Editing a nanobody against a YCII-related protein

The target was a YCII-related domain-containing protein, possibly just one domain of it. The site examined here combined parts of its strands with nearby loops and a little of one helix.

Target sequence: MFVISLNYLVELERVDRAIPAHTAWLEENFADGVFLASGRKIPRTGGIILAAGVDRKELDRRLAADPFQTAGIAEYSVTEFEPSKFKTGLSLN

The binder was a 115-residue nanobody, starting from this sequence: QVQLVESGGALVQPGGSLRLSCAASGFLLSSHVTRWYRQAPGKEREWVAGMGSNPSATSYEDSVKGRFTISRDDARNTVYLQMNSLKPEDTAVYYCNVDGDRSYWGQGTQVTVSS

Computed backbone of the complex, before any changes:
Amino acid sequence: MFVISLNYLVELERVDRAIPAHTAWLEENFADGVFLASGRKIPRTGGIILAAGVDRKELDRRLAADPFQTAGIAEYSVTEFEPSKFKTGLSLN
Amino acid sequence: QVQLVESGGALVQPGGSLRLSCAASGFLLSSHVTRWYRQAPGKEREWVAGMGSNPSATSYEDSVKGRFTISRDDARNTVYLQMNSLKPEDTAVYYCNVDGDRSYWGQGTQVTVSS
Repeated sequence: MFVISLNYLVELERVDRAIPAHTAWLEENFADGVFLASGRKIPRTGGIILAAGVDRKELDRRLAADPFQTAGIAEYSVTEFEPSKFKTGLSLN
Repeated sequence: QVQLVESGGALVQPGGSLRLSCAASGFLLSSHVTRWYRQAPGKEREWVAGMGSNPSATSYEDSVKGRFTISRDDARNTVYLQMNSLKPEDTAVYYCNVDGDRSYWGQGTQVTVSS
């Protein structure tokens, strides 16, 4: 399982212009079942993605296709962990 | 105590070069995204360049691409902006910035490009 931390390199106006393409990329990876959750950091300096079901090589291939990466908007930091505890039926309100 | 100190601003002729420095204390630049901004008289502060914790992760505003280069010396905990082929429109106070739980700014350094 992976925690992906995105950090914006650019001003939020440039981030905002690229959000529609980034969102489309997110939706494909949610539909594939690889992404489990995503959200903005507080304060809004980047985003977080939770991913599973692929190895690191495949994750990196998917991240390379993010419009935020191809447009130079964000830097990515990836942490892999082995989940040992989780709450069944977690709801993220 | 967190501080960012910009230096290296000067008066130069069009086509000239300058290297700006931003020295950090109280934290490691290698753990953060560092950005350069500039503010021309009567204008809003605008983003110029950014560097991630990975120094290969860089991005530039379109009008400075190919002329400006951001770099970092981890041993000196200092980020640089190498500015080449300077134009009168590059005249501004230049600021470095680091985000964390709060935004940290330097006091700025004046760059003036004039014939």

All structures and binding effects described here were computed, and none was measured. Residues are numbered sequentially along each chain, not by an antibody scheme. Each step was made on the baseline, the best design up to that point, and compared with it.

Step 1 was G50I in the nanobody's CDR2. The starting design could not be placed reliably on the target, so G50 had no assignable contacts. Predicted binding was reduced. The isoleucine variant had no dependable placement either, leaving the cause unknown, and the glycine stayed.

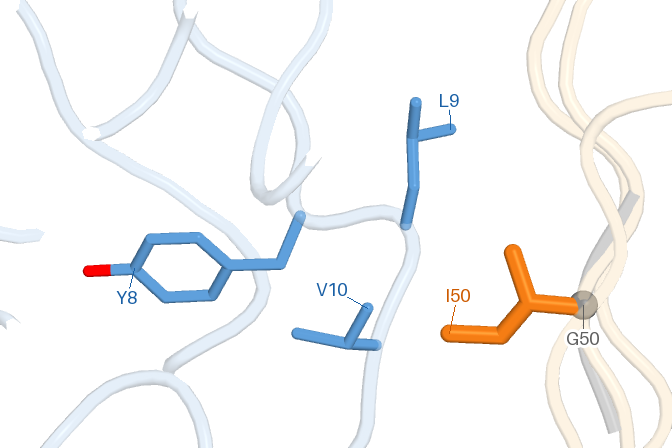
G50I near target Y8, L9 and V10, with the old binder laid onto the new pose, the old side chain in gray, the new one in orange and target residues in blue. Dashes in these pictures mark polar contacts in a single prediction; the text follows the consensus of the predictions, so the two can differ.

Step 2, N54G, removed a polar CDR2 side chain whose partners were likewise unknown. The modelled interaction got weaker. With the pose still uncertain, no particular lost contact could be blamed, and N54 was retained.

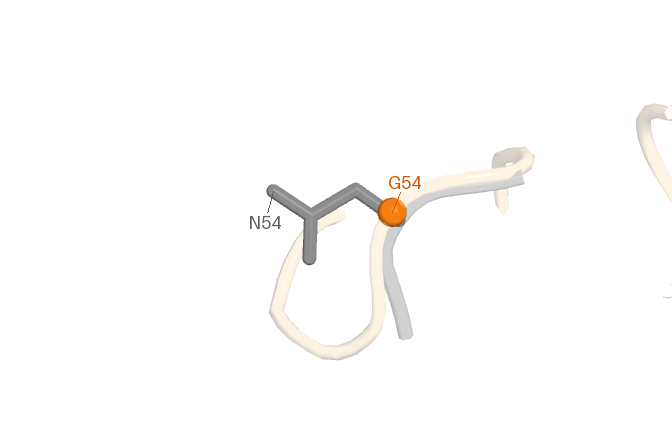
N54G, with the old binder laid onto the new pose and no target residue near enough to draw.

In step 3, R35N replaced a long, positive CDR1 residue, as yet without defined contacts, with a shorter neutral one. This was predicted to diminish binding. No trustworthy pose emerged to explain why, and the edit was dropped.

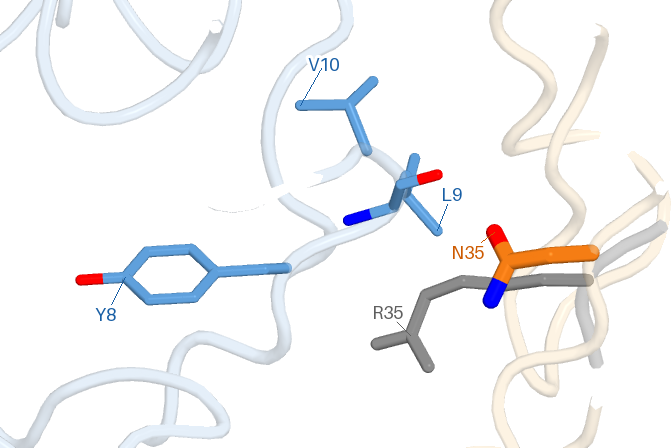
R35N beside target Y8, L9 and V10.

Step 4 combined CDR2 and CDR3 edits in S53P+G100L. Neither old residue had reliable contacts. The pair was computed to be unfavorable. The placement remained unresolved, and the effects of the rigid proline and the hydrophobic leucine could not be separated. The starting design remained the baseline.

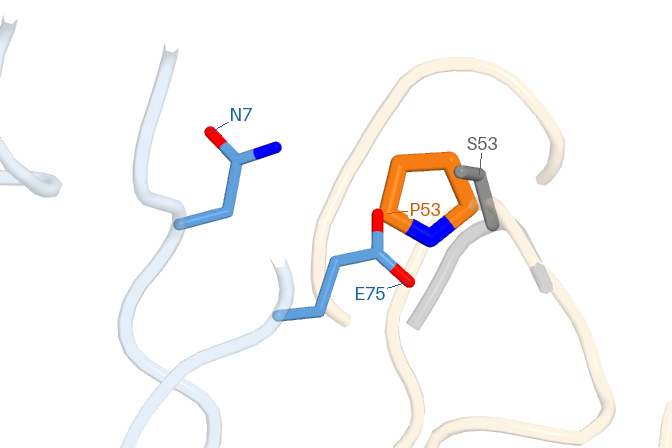
S53P with target N7 and E75.

Step 5 tried G100R alone, at the same CDR3 glycine with no established partners. Predicted binding was greatly improved, and this became the baseline. The nanobody now had a credible pose, yet R100 only grazed target P43, too little to explain the gain. Replacing a flexible glycine may have shaped the loop, or the added charge may have helped.

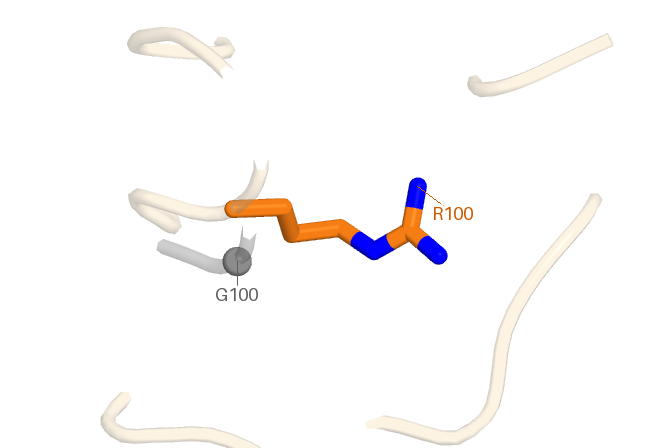
G100R, with no target residue close enough to be shown.

Step 6 was R35K in CDR1, where the arginine hydrogen-bonded to the backbone of target Y8. The edit was expected to enhance affinity and was carried forward. K35 lay against target L9 and hydrogen-bonded to the backbone of target V10. Both side chains are positive, so the advantage probably came from fit, with lysine's slender carbon chain meeting the leucine while its amine reached the backbone.

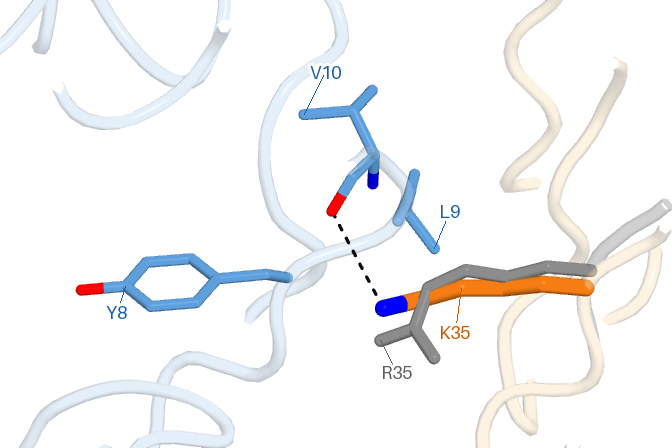
R35K alongside target Y8, L9 and V10.

Step 7 made S53A+D99S. Binder S53 hydrogen-bonded to target E75 through its backbone and its side chain, while binder D99 brushed target T45. The modelled interaction got much weaker, and the pair was discarded. A53 kept only the backbone bond, and S99 still brushed T45. Losing the serine hydroxyl was a plausible cost, although removing the charge at 99 could also have mattered.

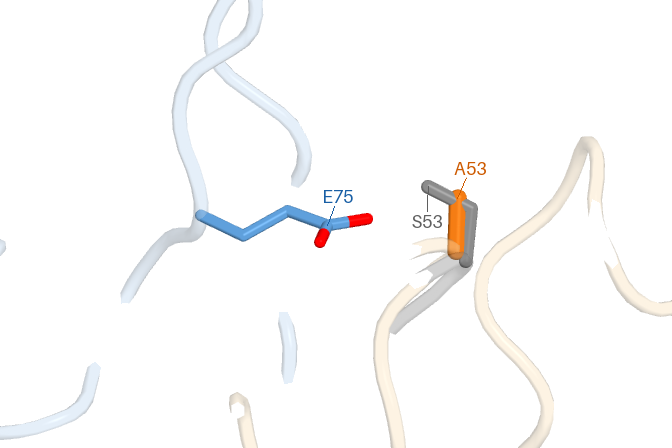
S53A next to target E75.

In step 8, G52L changed a CDR2 glycine that lightly touched target L9 and E75. Predicted binding fell sharply, so G52 stayed. The variant no longer had a reliable pose. There may have been no room for leucine so close to the target, or the loop may have needed a backbone shape that glycine adopts more easily.

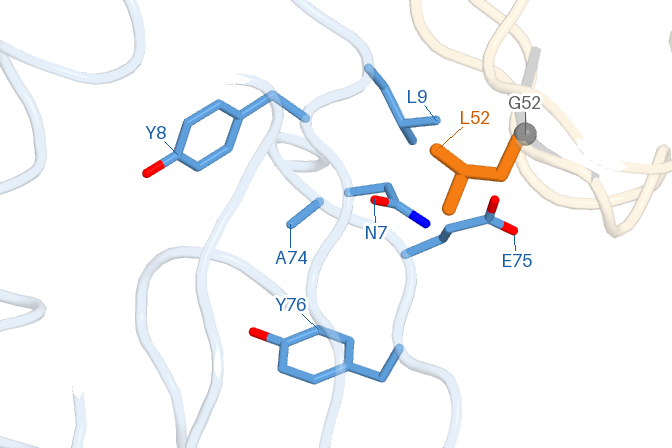
G52L laid onto the earlier design's pose, among target N7, Y8, L9, A74, E75 and Y76.

Step 9 was V33L+S53K. In CDR1, V33 rested against target N7, Y8 and L9, while binder S53 was hydrogen-bonded to target E75. The combination was computed to be strongly unfavorable and was set aside. The nanobody's placement became uncertain. Both edits lengthened side chains already in contact with the target, suggesting crowding, but neither could be singled out.

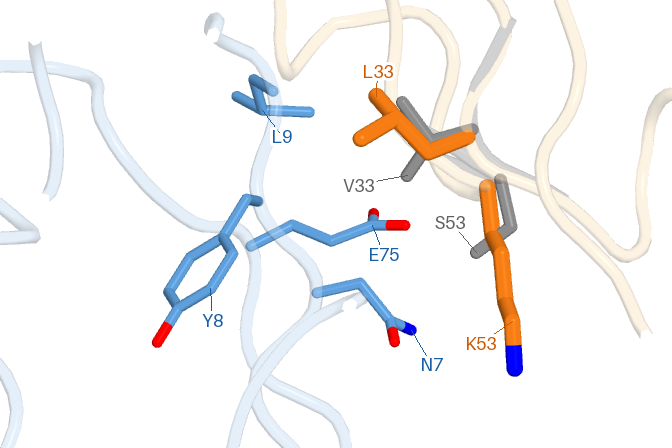
V33L+S53K laid onto the earlier design's pose, with target N7, Y8, L9 and E75.

Step 10, K35G, replaced the lysine that contacted target L9 and the backbone of V10. It was expected to reduce affinity greatly, and K35 was kept. No dependable pose remained. Glycine has no side chain to supply either the packing or the hydrogen bond, so the lysine probably helped anchor the nanobody to this target loop.

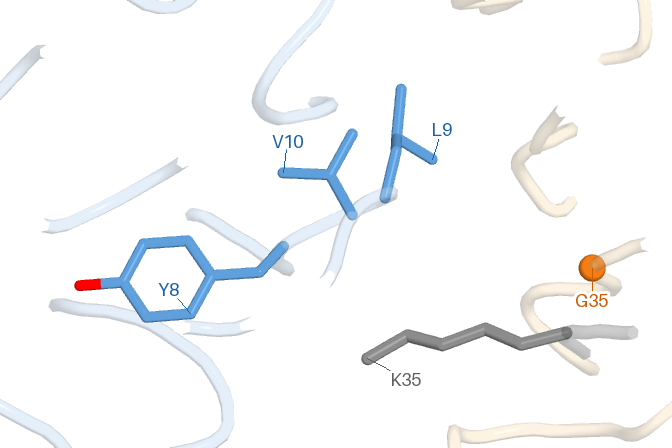
K35G near target Y8, L9 and V10.

Step 11 introduced S59N in CDR2. The serine sat against target L9 and hydrogen-bonded to the backbone of target G72. Predicted binding was reduced, and the baseline held. N59 packed against target V10 instead and bonded to the backbones of target A71 and G72. Elsewhere, binder D99 settled against target T45, and binder K65 came close to target R14. The lost L9 contact and the meeting of positive charges may have outweighed the added hydrogen bonding.

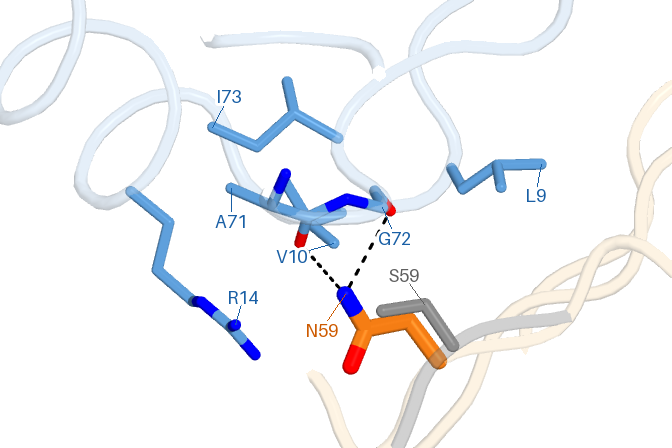
S59N among target L9, V10, R14, A71, G72 and I73.

Step 12 paired CDR2 edits as G50N+S53R. G50 made glancing contact with target L9, and S53 bonded to target E75. The pair was predicted to diminish binding severely and was not adopted. The variant could not be placed with confidence. Arginine can pair with glutamate, but its length may not have fitted here, and asparagine at 50 could equally have crowded the interface.

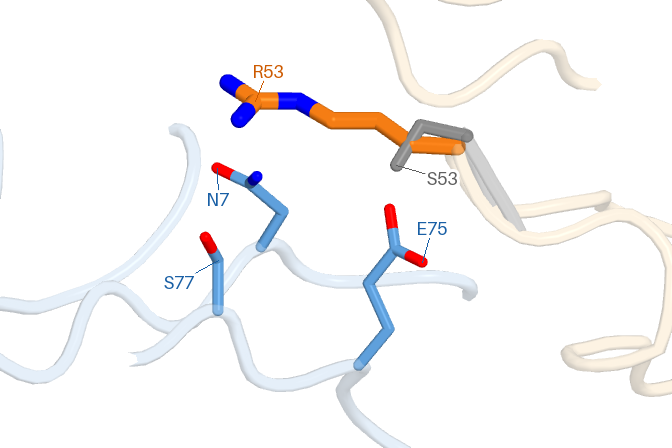
S53R laid onto the earlier design's pose, with target N7, E75 and S77.

Step 13 was K35R+A57S. K35 engaged target L9 and V10, while A57 in CDR2 only skimmed target L9 and E75. The modelled interaction got weaker, and neither edit was kept. S57 packed against E75 and hydrogen-bonded to it, but R35 returned to the target's Y8 backbone and gave up the lysine's contacts. Given step 6, the arginine was the likelier cause, though the serine's own effect was not isolated.

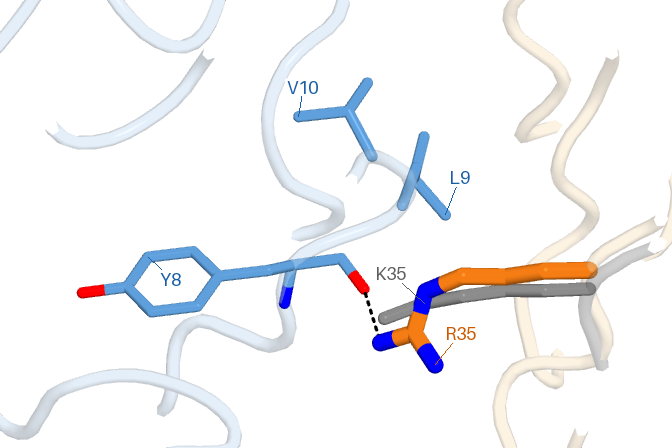
K35R with target Y8, L9 and V10.

In step 14, D99K reversed the charge of a CDR3 residue that just reached target T45. Predicted binding was greatly reduced, so D99 remained. K99 actually packed more fully against T45, and the contacts therefore did not explain the loss. The aspartate may have supported the loop's shape or local charge balance, which would also fit step 7.

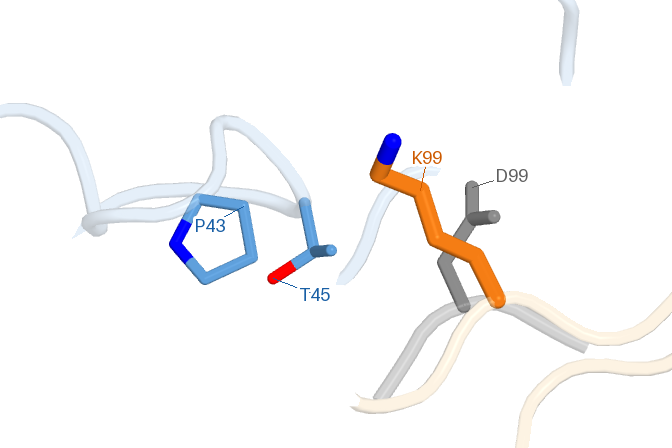
D99K beside target P43 and T45.

Step 15 made M51I+A57Y in CDR2. M51 grazed target L9, and A57 lightly touched target L9 and E75. The pair was predicted to boost binding and became the baseline. I51 still only grazed L9, whereas Y57 lay against target L9, E75 and Y76. The nanobody's framework residue W47 also gained packing against L9. The aromatic ring plausibly covered surface that alanine left open, although an indirect contribution from isoleucine could not be excluded.

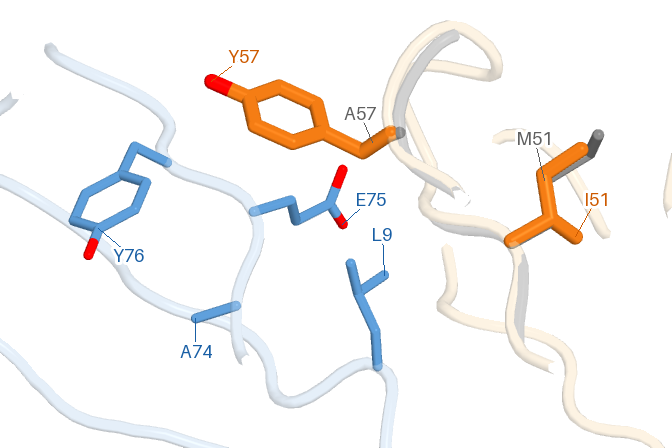
M51I+A57Y with target L9, A74, E75 and Y76.

Step 16, D101N, neutralized a CDR3 aspartate in faint contact with target P43. Predicted binding was essentially unchanged, and the baseline kept D101. The asparagine made the same marginal contact, suggesting that the negative charge mattered little at this edge of the interface.

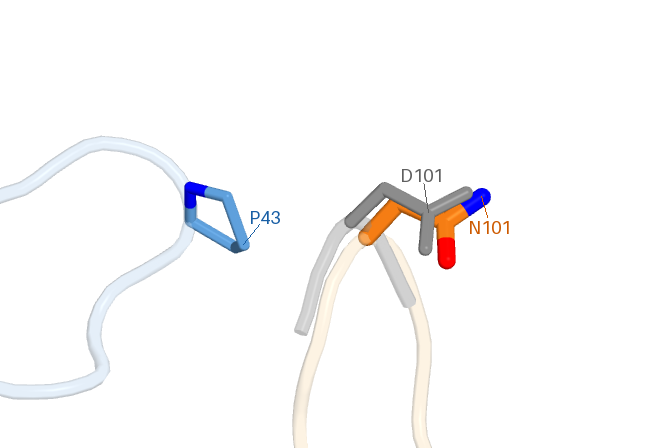
D101N near target P43.

Step 17 was S53P+Y57A. S53 hydrogen-bonded to target E75, and Y57 covered target L9, E75 and Y76. The modelled interaction became far weaker, and both edits were dropped. P53, with neither a hydroxyl nor a backbone NH to donate, merely brushed target N7 and E75. A57 packed against E75 alone, and binder K35 and W47 lost their packing against L9. Polar and hydrophobic losses probably combined, with each edit's share unknown.

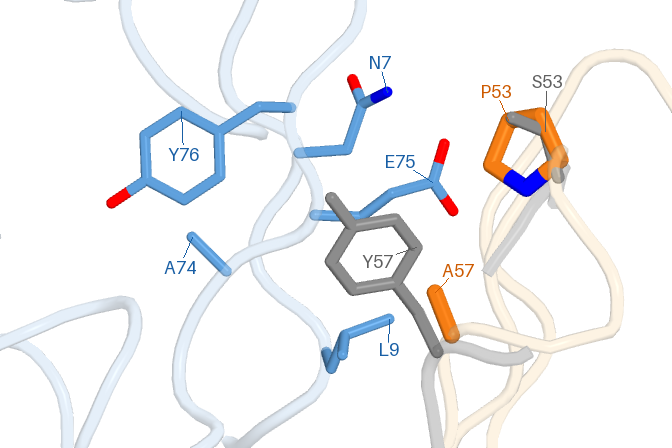
S53P+Y57A among target N7, L9, A74, E75 and Y76.

Step 18 tried S53N alone, at the serine whose backbone and hydroxyl bonded to target E75. The edit was computed to be unfavorable, and S53 stayed. N53 preserved the backbone bond but lost the side-chain one. Being polar was apparently not enough, and serine's short hydroxyl probably sat at a better distance and angle for the glutamate.

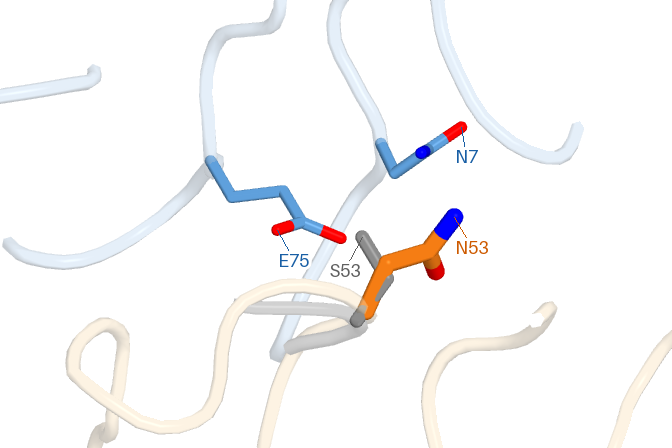
S53N beside target N7 and E75.

The best design overall was the baseline from step 15, carrying R35K+M51I+A57Y+G100R. Its predicted binding was greatly improved over the start, and its interface was modelled with confidence.

Final sequence: QVQLVESGGALVQPGGSLRLSCAASGFLLSSHVTKWYRQAPGKEREWVAGIGSNPSYTSYEDSVKGRFTISRDDARNTVYLQMNSLKPEDTAVYYCNVDRDRSYWGQGTQVTVSS

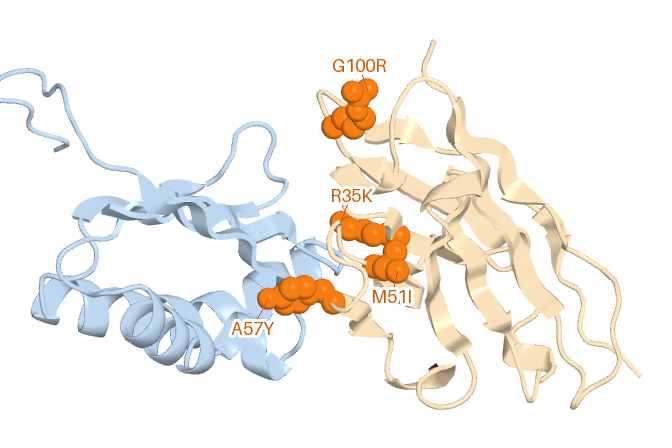
The whole final complex, with the target in pale blue, the binder in pale orange and side chains that differ from the start as orange spheres.

The predictions favored a binder that surrounded target L9 with close packing while hydrogen-bonding to the nearby backbone. Binder V33 supplied a compact hydrophobic side chain against target N7, Y8 and L9. Lysine at 35 combined L9 packing with a bond to the V10 backbone, and the small, polar S59 combined it with a bond to the target's G72 backbone. The aromatic W47, never edited, bonded to the L9 backbone and lay against target L9, V10, E11 and R14.

Around target E75, the predictions favored serine at binder position 53, backbone hydrogen bonds from S53 and N54, and a broad tyrosine ring at 57, introduced together with I51. In CDR3 they favored arginine at 100 and aspartate at 99, for reasons the contacts did not reveal. They argued against bulk at binder G50 and G52, against swapping K35 for arginine or glycine, and against asparagine at 59 or lysine at 99. Every variant that replaced S53 also had reduced predicted binding, though only asparagine was tested there alone.